The target is a GIY-YIG domain-containing protein from Actinomycetes, possibly a single domain of it: MTAPAGTVGTVYLIHFDRPYRHAAHYTGWTVDLDTRLAEHAAGRGARLLAVVQAAGIGWRLARTWPGTRSRERQIKKQGGASRFCPLCGVRPHAT

The starting binder is a 113-residue nanobody (VHH): QVQLVESGGGLVQPGRSLRLSCAASGYTYIIGKMAWYRQAPGKQRELVASISTLGRADYADSVKGRFTISRDNGKNTVYLQMNSLKPEDTAVYYCNVRFTDYWGQGTQVTVSS

Predicted complex (target, then binder):
């Protein structure tokens, strides 16, 4: 079952520790981030994340925005997720 | 698949501190809400502290002000800082990824004079 239209939830951006093929990020939306990320950790809810995990690539939550599914669609349409990602270009040993 | 390993338990005198760690292996990132539970002999397992994905912490009343849960997502580790330990804190402490069956094997904490 899906949340009603207009429900405010969380848009989230996941950064891959290294790219899988041409993908370096995953964008999603949820009303319950804790539960959704537990699903992803179990290999459920997103095929891209499941294959990224199977390839031995770590991933981490990079950013969240409050919003509806409409906000998620806007962010996906803009492309260039690296422009929104605070983890892209960050040196591993930054002070 | 996530495997959890607790460490940092031990025997300490009342009033002392211990810091527990829960490290994930298999994948490099601890995901979602994490919790510490404890179970003393003959008692039911009880929730001690939890920390949401975004860092909001909640505590059982019996440990508020003494225990602090934190996470370091860069190290895939969750911590429980236990200050002002009391004999009633004696238990096996377990970490858990909330809403999953992912549990550690536990680490013993004994507070005794």
């Amino acid at each position: 079952m899906t949340a009603p239209a207009g429900t405010v939830g969380t848009v989230y951006l996941i950064h891959f520790d290294r790219p899988y093929r041409h993908a370096a990020h995953y964008t999603g939306w949820t009303v319950d981030l804790d539960t959704r990320l537990a699903e992803h950790a179990a290999g459920r809810g997103a095929r891209l994340l499941a294959v990224v995990q199977a390839a031995g690539i770590g991933w981490r939550l990079a950013r969240t925005w409050p919003g509806t599914r409409s906000r998620e669609r806007q962010i996906k349409k803009q492309g260039g997720a690296s422009r929104f990602c605070p983890l892209c270009g960050v040196r591993p040993h930054a002070t | 698949q996530v495997q959890l390993v607790e460490s940092g338990g031990g025997l300490v005198q009342p009033g002392r501190s211990l810091r527990l760690s829960c490290a994930a292996s298999g994948y490099t990132y601890i995901i979602g809400k994490m919790a510490w539970y404890r179970q003393a002999p003959g008692k039911q397992r009880e929730l001690v502290a939890s920390i949401s994905t975004l860092g909001r912490a909640d505590y059982a009343d019996s440990v508020k002000g003494r225990f602090t849960i934190s996470r370091d997502n860069g190290k895939n580790t969750v911590y429980l800082q236990m200050n002002s330990l009391k004999p009633e804190d004696t238990a096996v402490y377990y970490c858990n990824v909330r809403f999953t069956d992912y549990w550690g094997q536990g680490t013993q904490v004994t507070v005794s004079s």

The site on the target combines helical residues (L33, D34, T35, L37, A38, A41 and Q53), strand residues (W59, R60, L61 and T64) and the loop residues D17 and G58. Both chains are numbered sequentially, without an antibody numbering scheme. All structures and outcomes are computed, and none has been checked by experiment. Each mutant is built on and compared with the current lead, the best design up to that point. This is initially the starting nanobody, which has no reliably modelled position on the target.

The mutant I31P+S52D is predicted to impair binding. It puts a rigid proline in CDR1 and a negative charge in CDR2. Neither it nor the starting design docks convincingly, so no contacts are available to explain the difference.

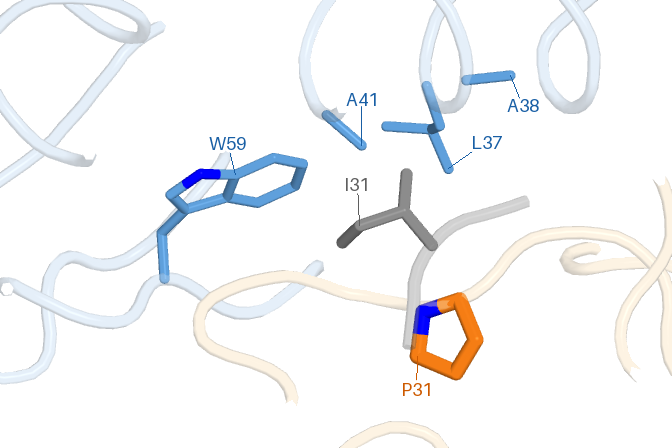
Binder edit I31P with target L37, A38, A41 and W59; in close-ups the old side chain is gray, the new one orange and the target's residues blue. Each close-up shows one of several predicted models, with close polar atoms joined by dashes; a bond that most other predictions lack is treated as absent in the text.

G32R+Y102W is expected to reduce affinity. A long, charged side chain replaces a CDR1 glycine, and a CDR3 aromatic ring grows larger. The binder's placement stays uncertain, and the loss cannot be traced to either edit.

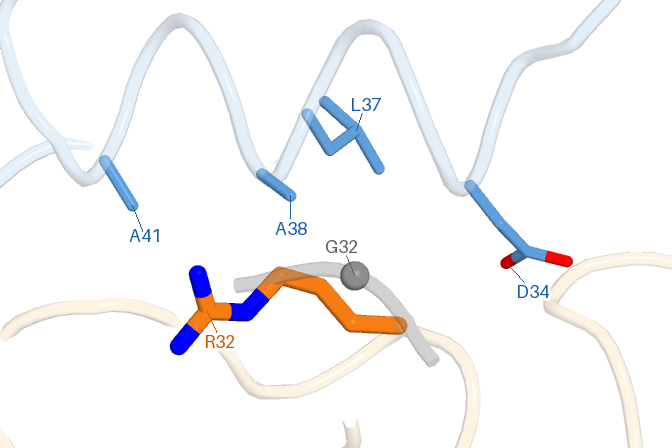
Binder edit G32R with target D34, L37, A38 and A41.

With T53L+F99Y, the prediction is a less stable complex. CDR2 trades a small polar residue for a hydrophobic one, while the CDR3 ring gains a hydroxyl group. Again there is no dependable interface to interpret.

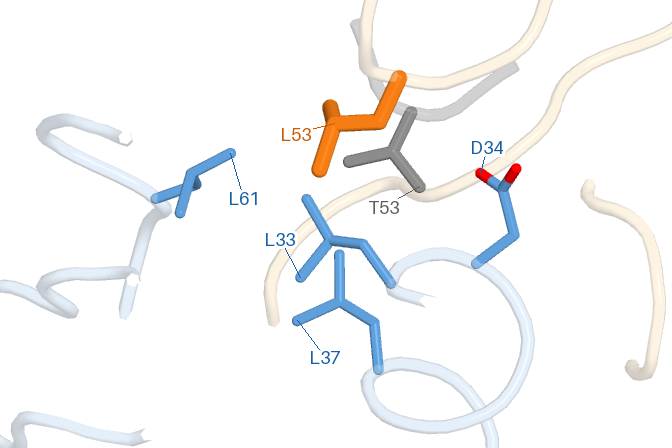
Binder edit T53L with target L33, D34, L37 and L61.

K33R+S52T is predicted to impair binding. Both edits are conservative, keeping the positive charge in CDR1 and the hydroxyl group in CDR2, and they leave the binder without a settled orientation.

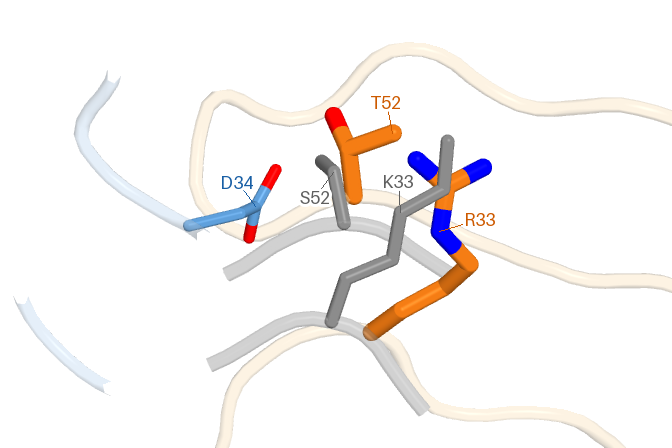
Binder edits K33R and S52T with target D34.

Affinity is expected to fall with G32Y+T53L. The extra bulk in CDR1 and CDR2 yields no well-defined complex, so the cause is unclear. The starting design remains the current lead.

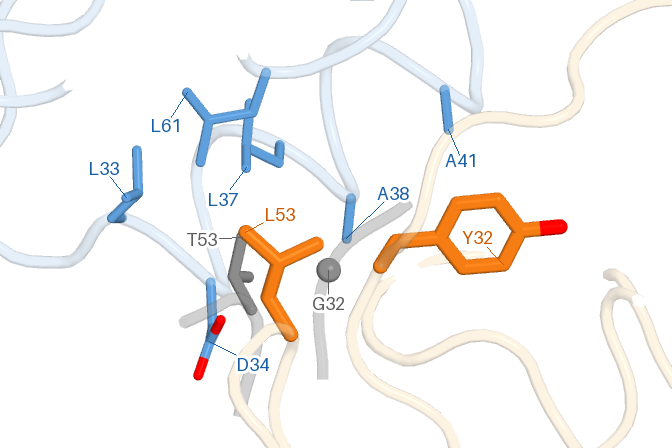
Binder edits T53L and G32Y with target L33, D34, L37, A38, A41 and L61.

Y29F+I30S is predicted to improve binding greatly. A well-defined interface now appears, with binder F29 resting against target A41, Q53 and W59. Binder S30 pairs its backbone with that of target W59, lies against R60 and L61, and hydrogen-bonds to the L61 backbone. A small polar side chain plausibly lets CDR1 approach the target strand more closely than isoleucine does, while the neighboring ring covers a largely nonpolar patch. The edits' separate contributions are unknown, and both are carried forward in the current lead.

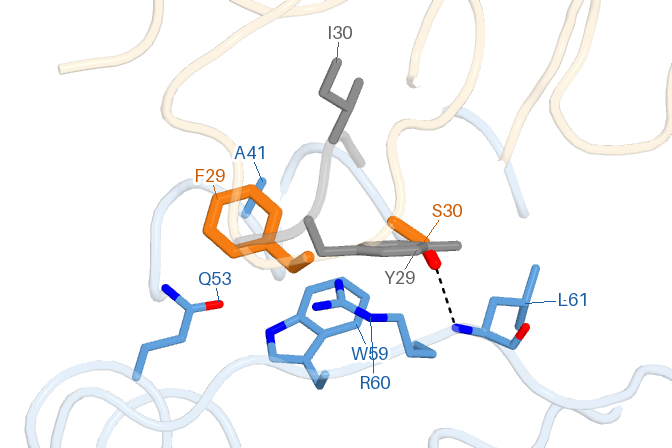
Binder edits Y29F and I30S with target A41, Q53, W59, R60 and L61.

L54I+R98N is predicted to destabilize the complex severely. In CDR2, L54 packs against target L33, whereas isoleucine only grazes L33 and T64. In CDR3, asparagine loses the marginal contact that R98 makes with target A38, and the unedited F99 shifts from target D34 and T35 to A38. Poorer packing by the beta-branched isoleucine, the CDR3 shift, or both may be responsible.

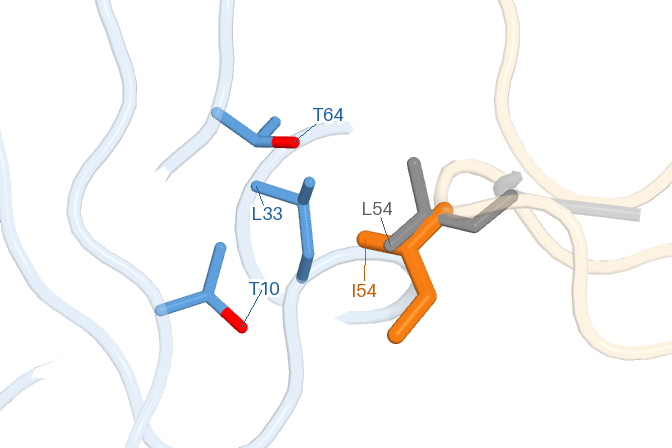
Binder edit L54I with target T10, L33 and T64.

For K33H+S52R, the expectation is reduced affinity. Histidine packs against target D34 as lysine does, and R52 forms a salt bridge with D34, which serine only brushes. However, binder F99 loses its contact with target T35, and histidine is likely to be mostly uncharged. The new salt bridge may simply not repay these changes.

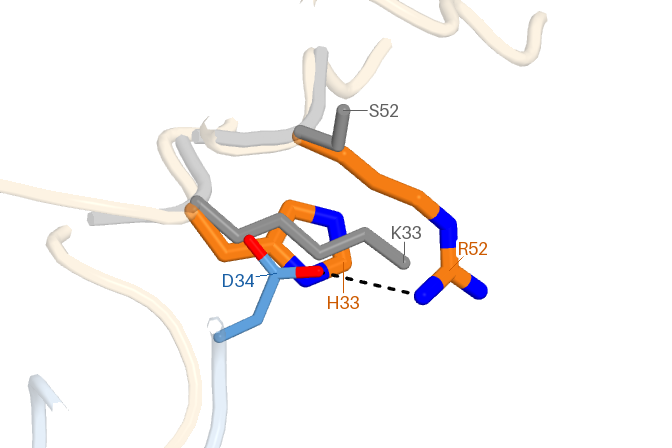
Binder edits K33H and S52R with target D34.

F29I+L54W is predicted to impair binding sharply. The mutant can no longer be placed reliably on the target. Isoleucine lacks the broad face that F29 presents to target A41, Q53 and W59, and tryptophan may be too large for the position beside target L33. Either edit could account for the loss.

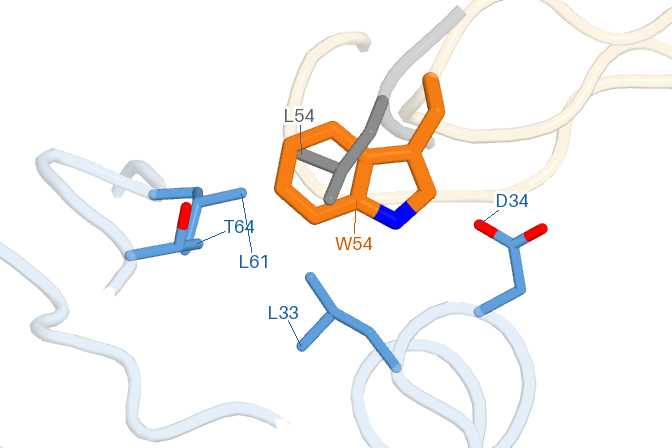
Binder edit L54W with target L33, D34, L61 and T64.

A large drop in affinity is expected from F29Y+L54E. The defined interface disappears here too. Position 29 reverts to its starting tyrosine, and a carboxylate replaces the leucine that lies against target L33. A charge is a poor partner for that hydrophobic side chain, although the tyrosine may also contribute.

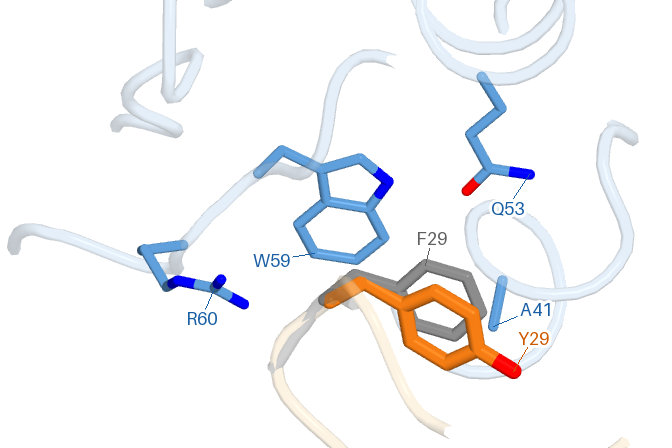
Binder edit F29Y with target A41, Q53, W59 and R60.

T28Y+T53Y is predicted to leave binding essentially unchanged. Binder position 28 keeps its hydrogen bonds to target W59 and R60, which use its backbone and so need no particular side chain. At position 53, tyrosine gives up threonine's packing on target L33 and its side-chain hydrogen bond to D34, but keeps the backbone bond to D34 and the L37 contact, and reaches L61. Binder K33 also gains a backbone hydrogen bond to D34. Gains and losses appear to balance, and neither edit is kept.

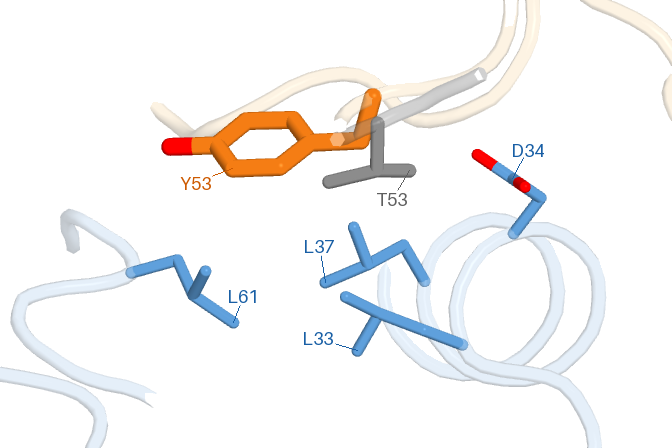
Binder edit T53Y with target L33, D34, L37 and L61.

L54Y+T100N is predicted to destabilize the complex considerably. Y54 still packs against target L33 and adds a hydrogen bond to T10, so its own contacts do not explain the result. N100 lies at the fringe, just reaching target A38 and A41, where threonine skims only A38. Binder F99 again leaves target D34 for A38, suggesting that a displaced CDR3 is part of the cost.

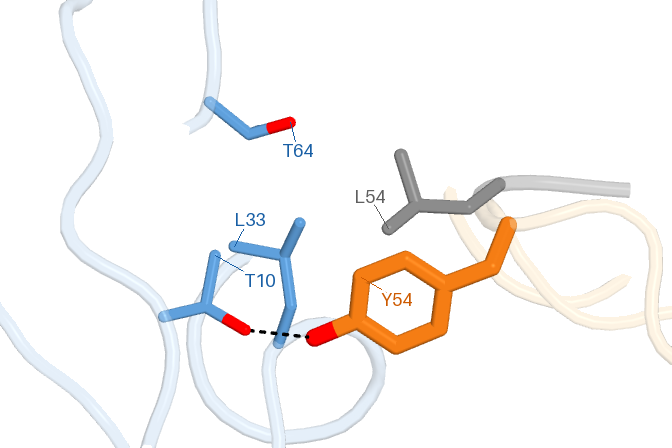
Binder edit L54Y with target T10, L33 and T64.

F29R+T53F is expected to enhance affinity. R29 retains the packing on target A41, Q53 and W59, presumably through its long aliphatic stem, and adds a hydrogen bond to the A41 backbone. F53 makes the same exchange as the earlier tyrosine, releasing target L33 and the side-chain bond to D34 while keeping the backbone bond and spanning L37 and L61. These leucines are natural partners for a nonpolar ring. Binder S30 now also packs on target W59, and K33 gains a backbone hydrogen bond to D34. The benefit cannot be divided between the edits, and both enter the current lead.

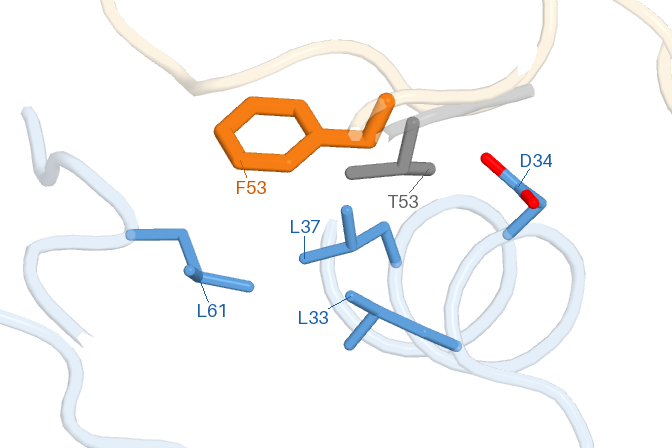
Binder edit T53F with target L33, D34, L37 and L61.

With F53L+L54I, binding is predicted to be heavily impaired. Both CDR2 residues stay hydrophobic, yet the binder loses its well-defined position. Leucine may not span target L37 and L61 as the ring does, and isoleucine has already packed poorly against target L33. Shape appears to matter here as well as hydrophobicity.

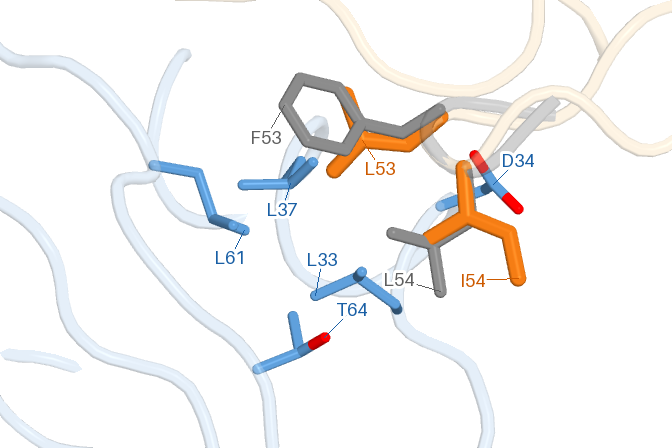
Binder edits F53L and L54I, laid onto the earlier design's pose, with target L33, D34, L37, L61 and T64.

K33R+R98Y is predicted to destabilize the complex. R33 reproduces lysine's packing and backbone hydrogen bond with target D34, while Y98 makes no consistent contact. The losses arise elsewhere: binder R29 releases target Q53 and its hydrogen bond to A41, and F99 exchanges D34 for A38. The edits seem to disturb how the loops sit on the site.

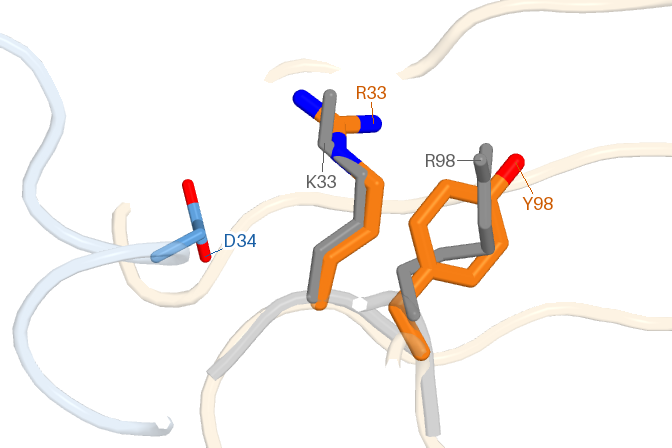
Binder edits K33R and R98Y with target D34.

G32A+F99L is expected to reduce affinity markedly. Alanine packs on target D34, where glycine only skims D34 and L37. L99 contacts target A38 instead of the D34 and T35 covered by phenylalanine, and binder S30 loses its packing on target R60. The smaller CDR3 residue may cover the helix less well, and the added methyl group may nudge CDR1 out of place.

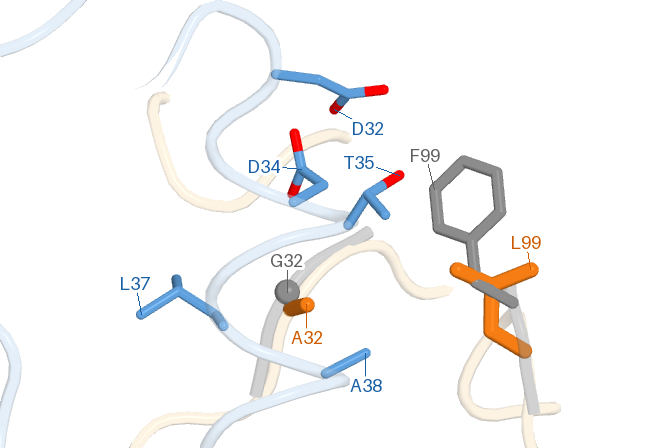
Binder edits F99L and G32A with target D32, D34, T35, L37 and A38.

Impaired binding is predicted for R29Y+L54V. Y29 keeps contact with target A41 and W59 but lacks arginine's hydrogen bond to A41 and its packing on Q53. V54, apparently too short to reach target L33, makes no stable contact. The binder still docks, which shows that tyrosine at position 29 is compatible with this modelled interface.

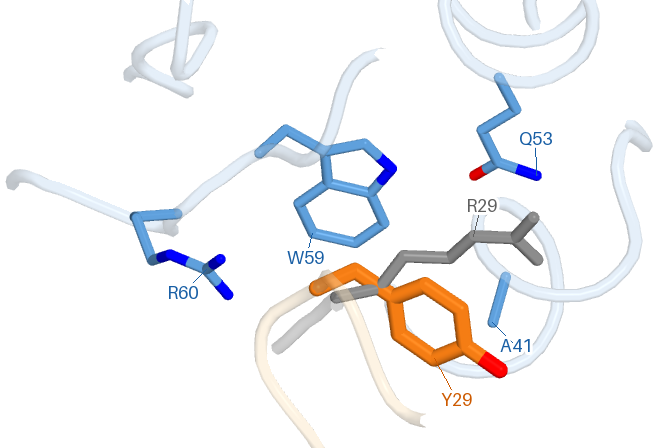
Binder edit R29Y with target A41, Q53, W59 and R60.

S30G+F99Y is predicted to destabilize the complex substantially. No reliable binding orientation remains. Glycine removes the side chain that hydrogen-bonds to the target L61 backbone, and its flexibility may loosen the pairing with W59. Tyrosine adds a hydroxyl group to the ring that sits on target D34 and T35. The two effects cannot be separated.

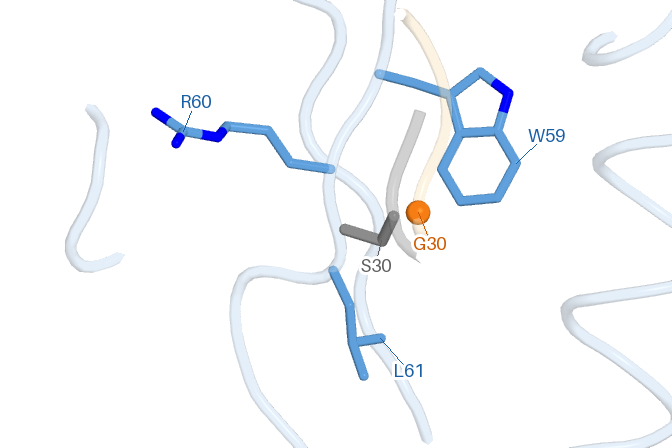
Binder edit S30G with target W59, R60 and L61.

Y27V+R29W is expected to enhance affinity. V27 has no persistent target contact, but Y27 only brushes target A41, so little is given up. W29 packs against target A41 and W59, without arginine's hydrogen bond or Q53 contact. Since Y29 touches the same residues, the contacts alone do not explain the gain. The larger indole ring may cover this patch better, or valine may help CDR1 adopt a suitable shape. Both edits are retained.

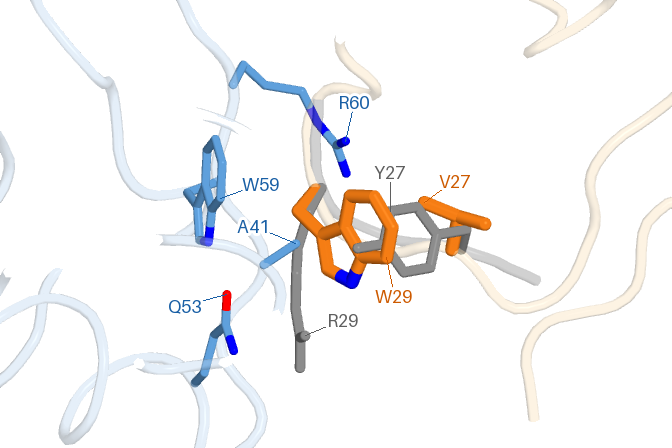
Binder edits R29W and Y27V with target A41, Q53, W59 and R60.

This mutant is the best design overall, differing from the start by Y27V+Y29W+I30S+T53F. It has a confidently modelled interface and is predicted to bind far better than the starting nanobody. Its sequence is: QVQLVESGGGLVQPGRSLRLSCAASGVTWSIGKMAWYRQAPGKQRELVASISFLGRADYADSVKGRFTISRDNGKNTVYLQMNSLKPEDTAVYYCNVRFTDYWGQGTQVTVSS

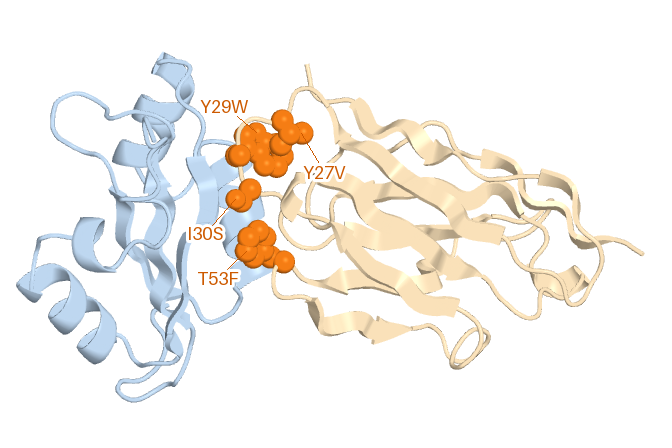
The whole final complex, with the target in pale blue, the binder in pale orange and side chains that differ from the start as orange spheres.

The predictions favor a binder that lays CDR1 along the target's W59 to L61 strand and covers the adjacent helix with CDR2 and CDR3. Binder positions 28 and 30 supply the backbone pairing with target W59. Position 28 accommodates threonine or tyrosine, while position 30 favors serine, which is small and can hydrogen-bond to the target L61 backbone. Position 29 favors a large side chain against target A41 and W59, with tryptophan in the best design and phenylalanine and arginine in earlier leads.

On the helix, the models favor an aromatic ring at binder position 53, across target L37 and L61, and leucine at 54, against target L33. Binder K33 contacts target D34, and F99 covers D34 and T35. The backbones of binder residues 33 and 53 also hydrogen-bond to D34.

The predictions argue against replacing binder G32, K33, L54 or F99, against glycine at 30 and leucine at 53, and against changes that draw F99 off target D34 toward A38. An added salt bridge or hydrogen bond does not by itself ensure better predicted binding. Because every mutant carries two edits, these preferences are inferred from combinations and remain tentative for any single position.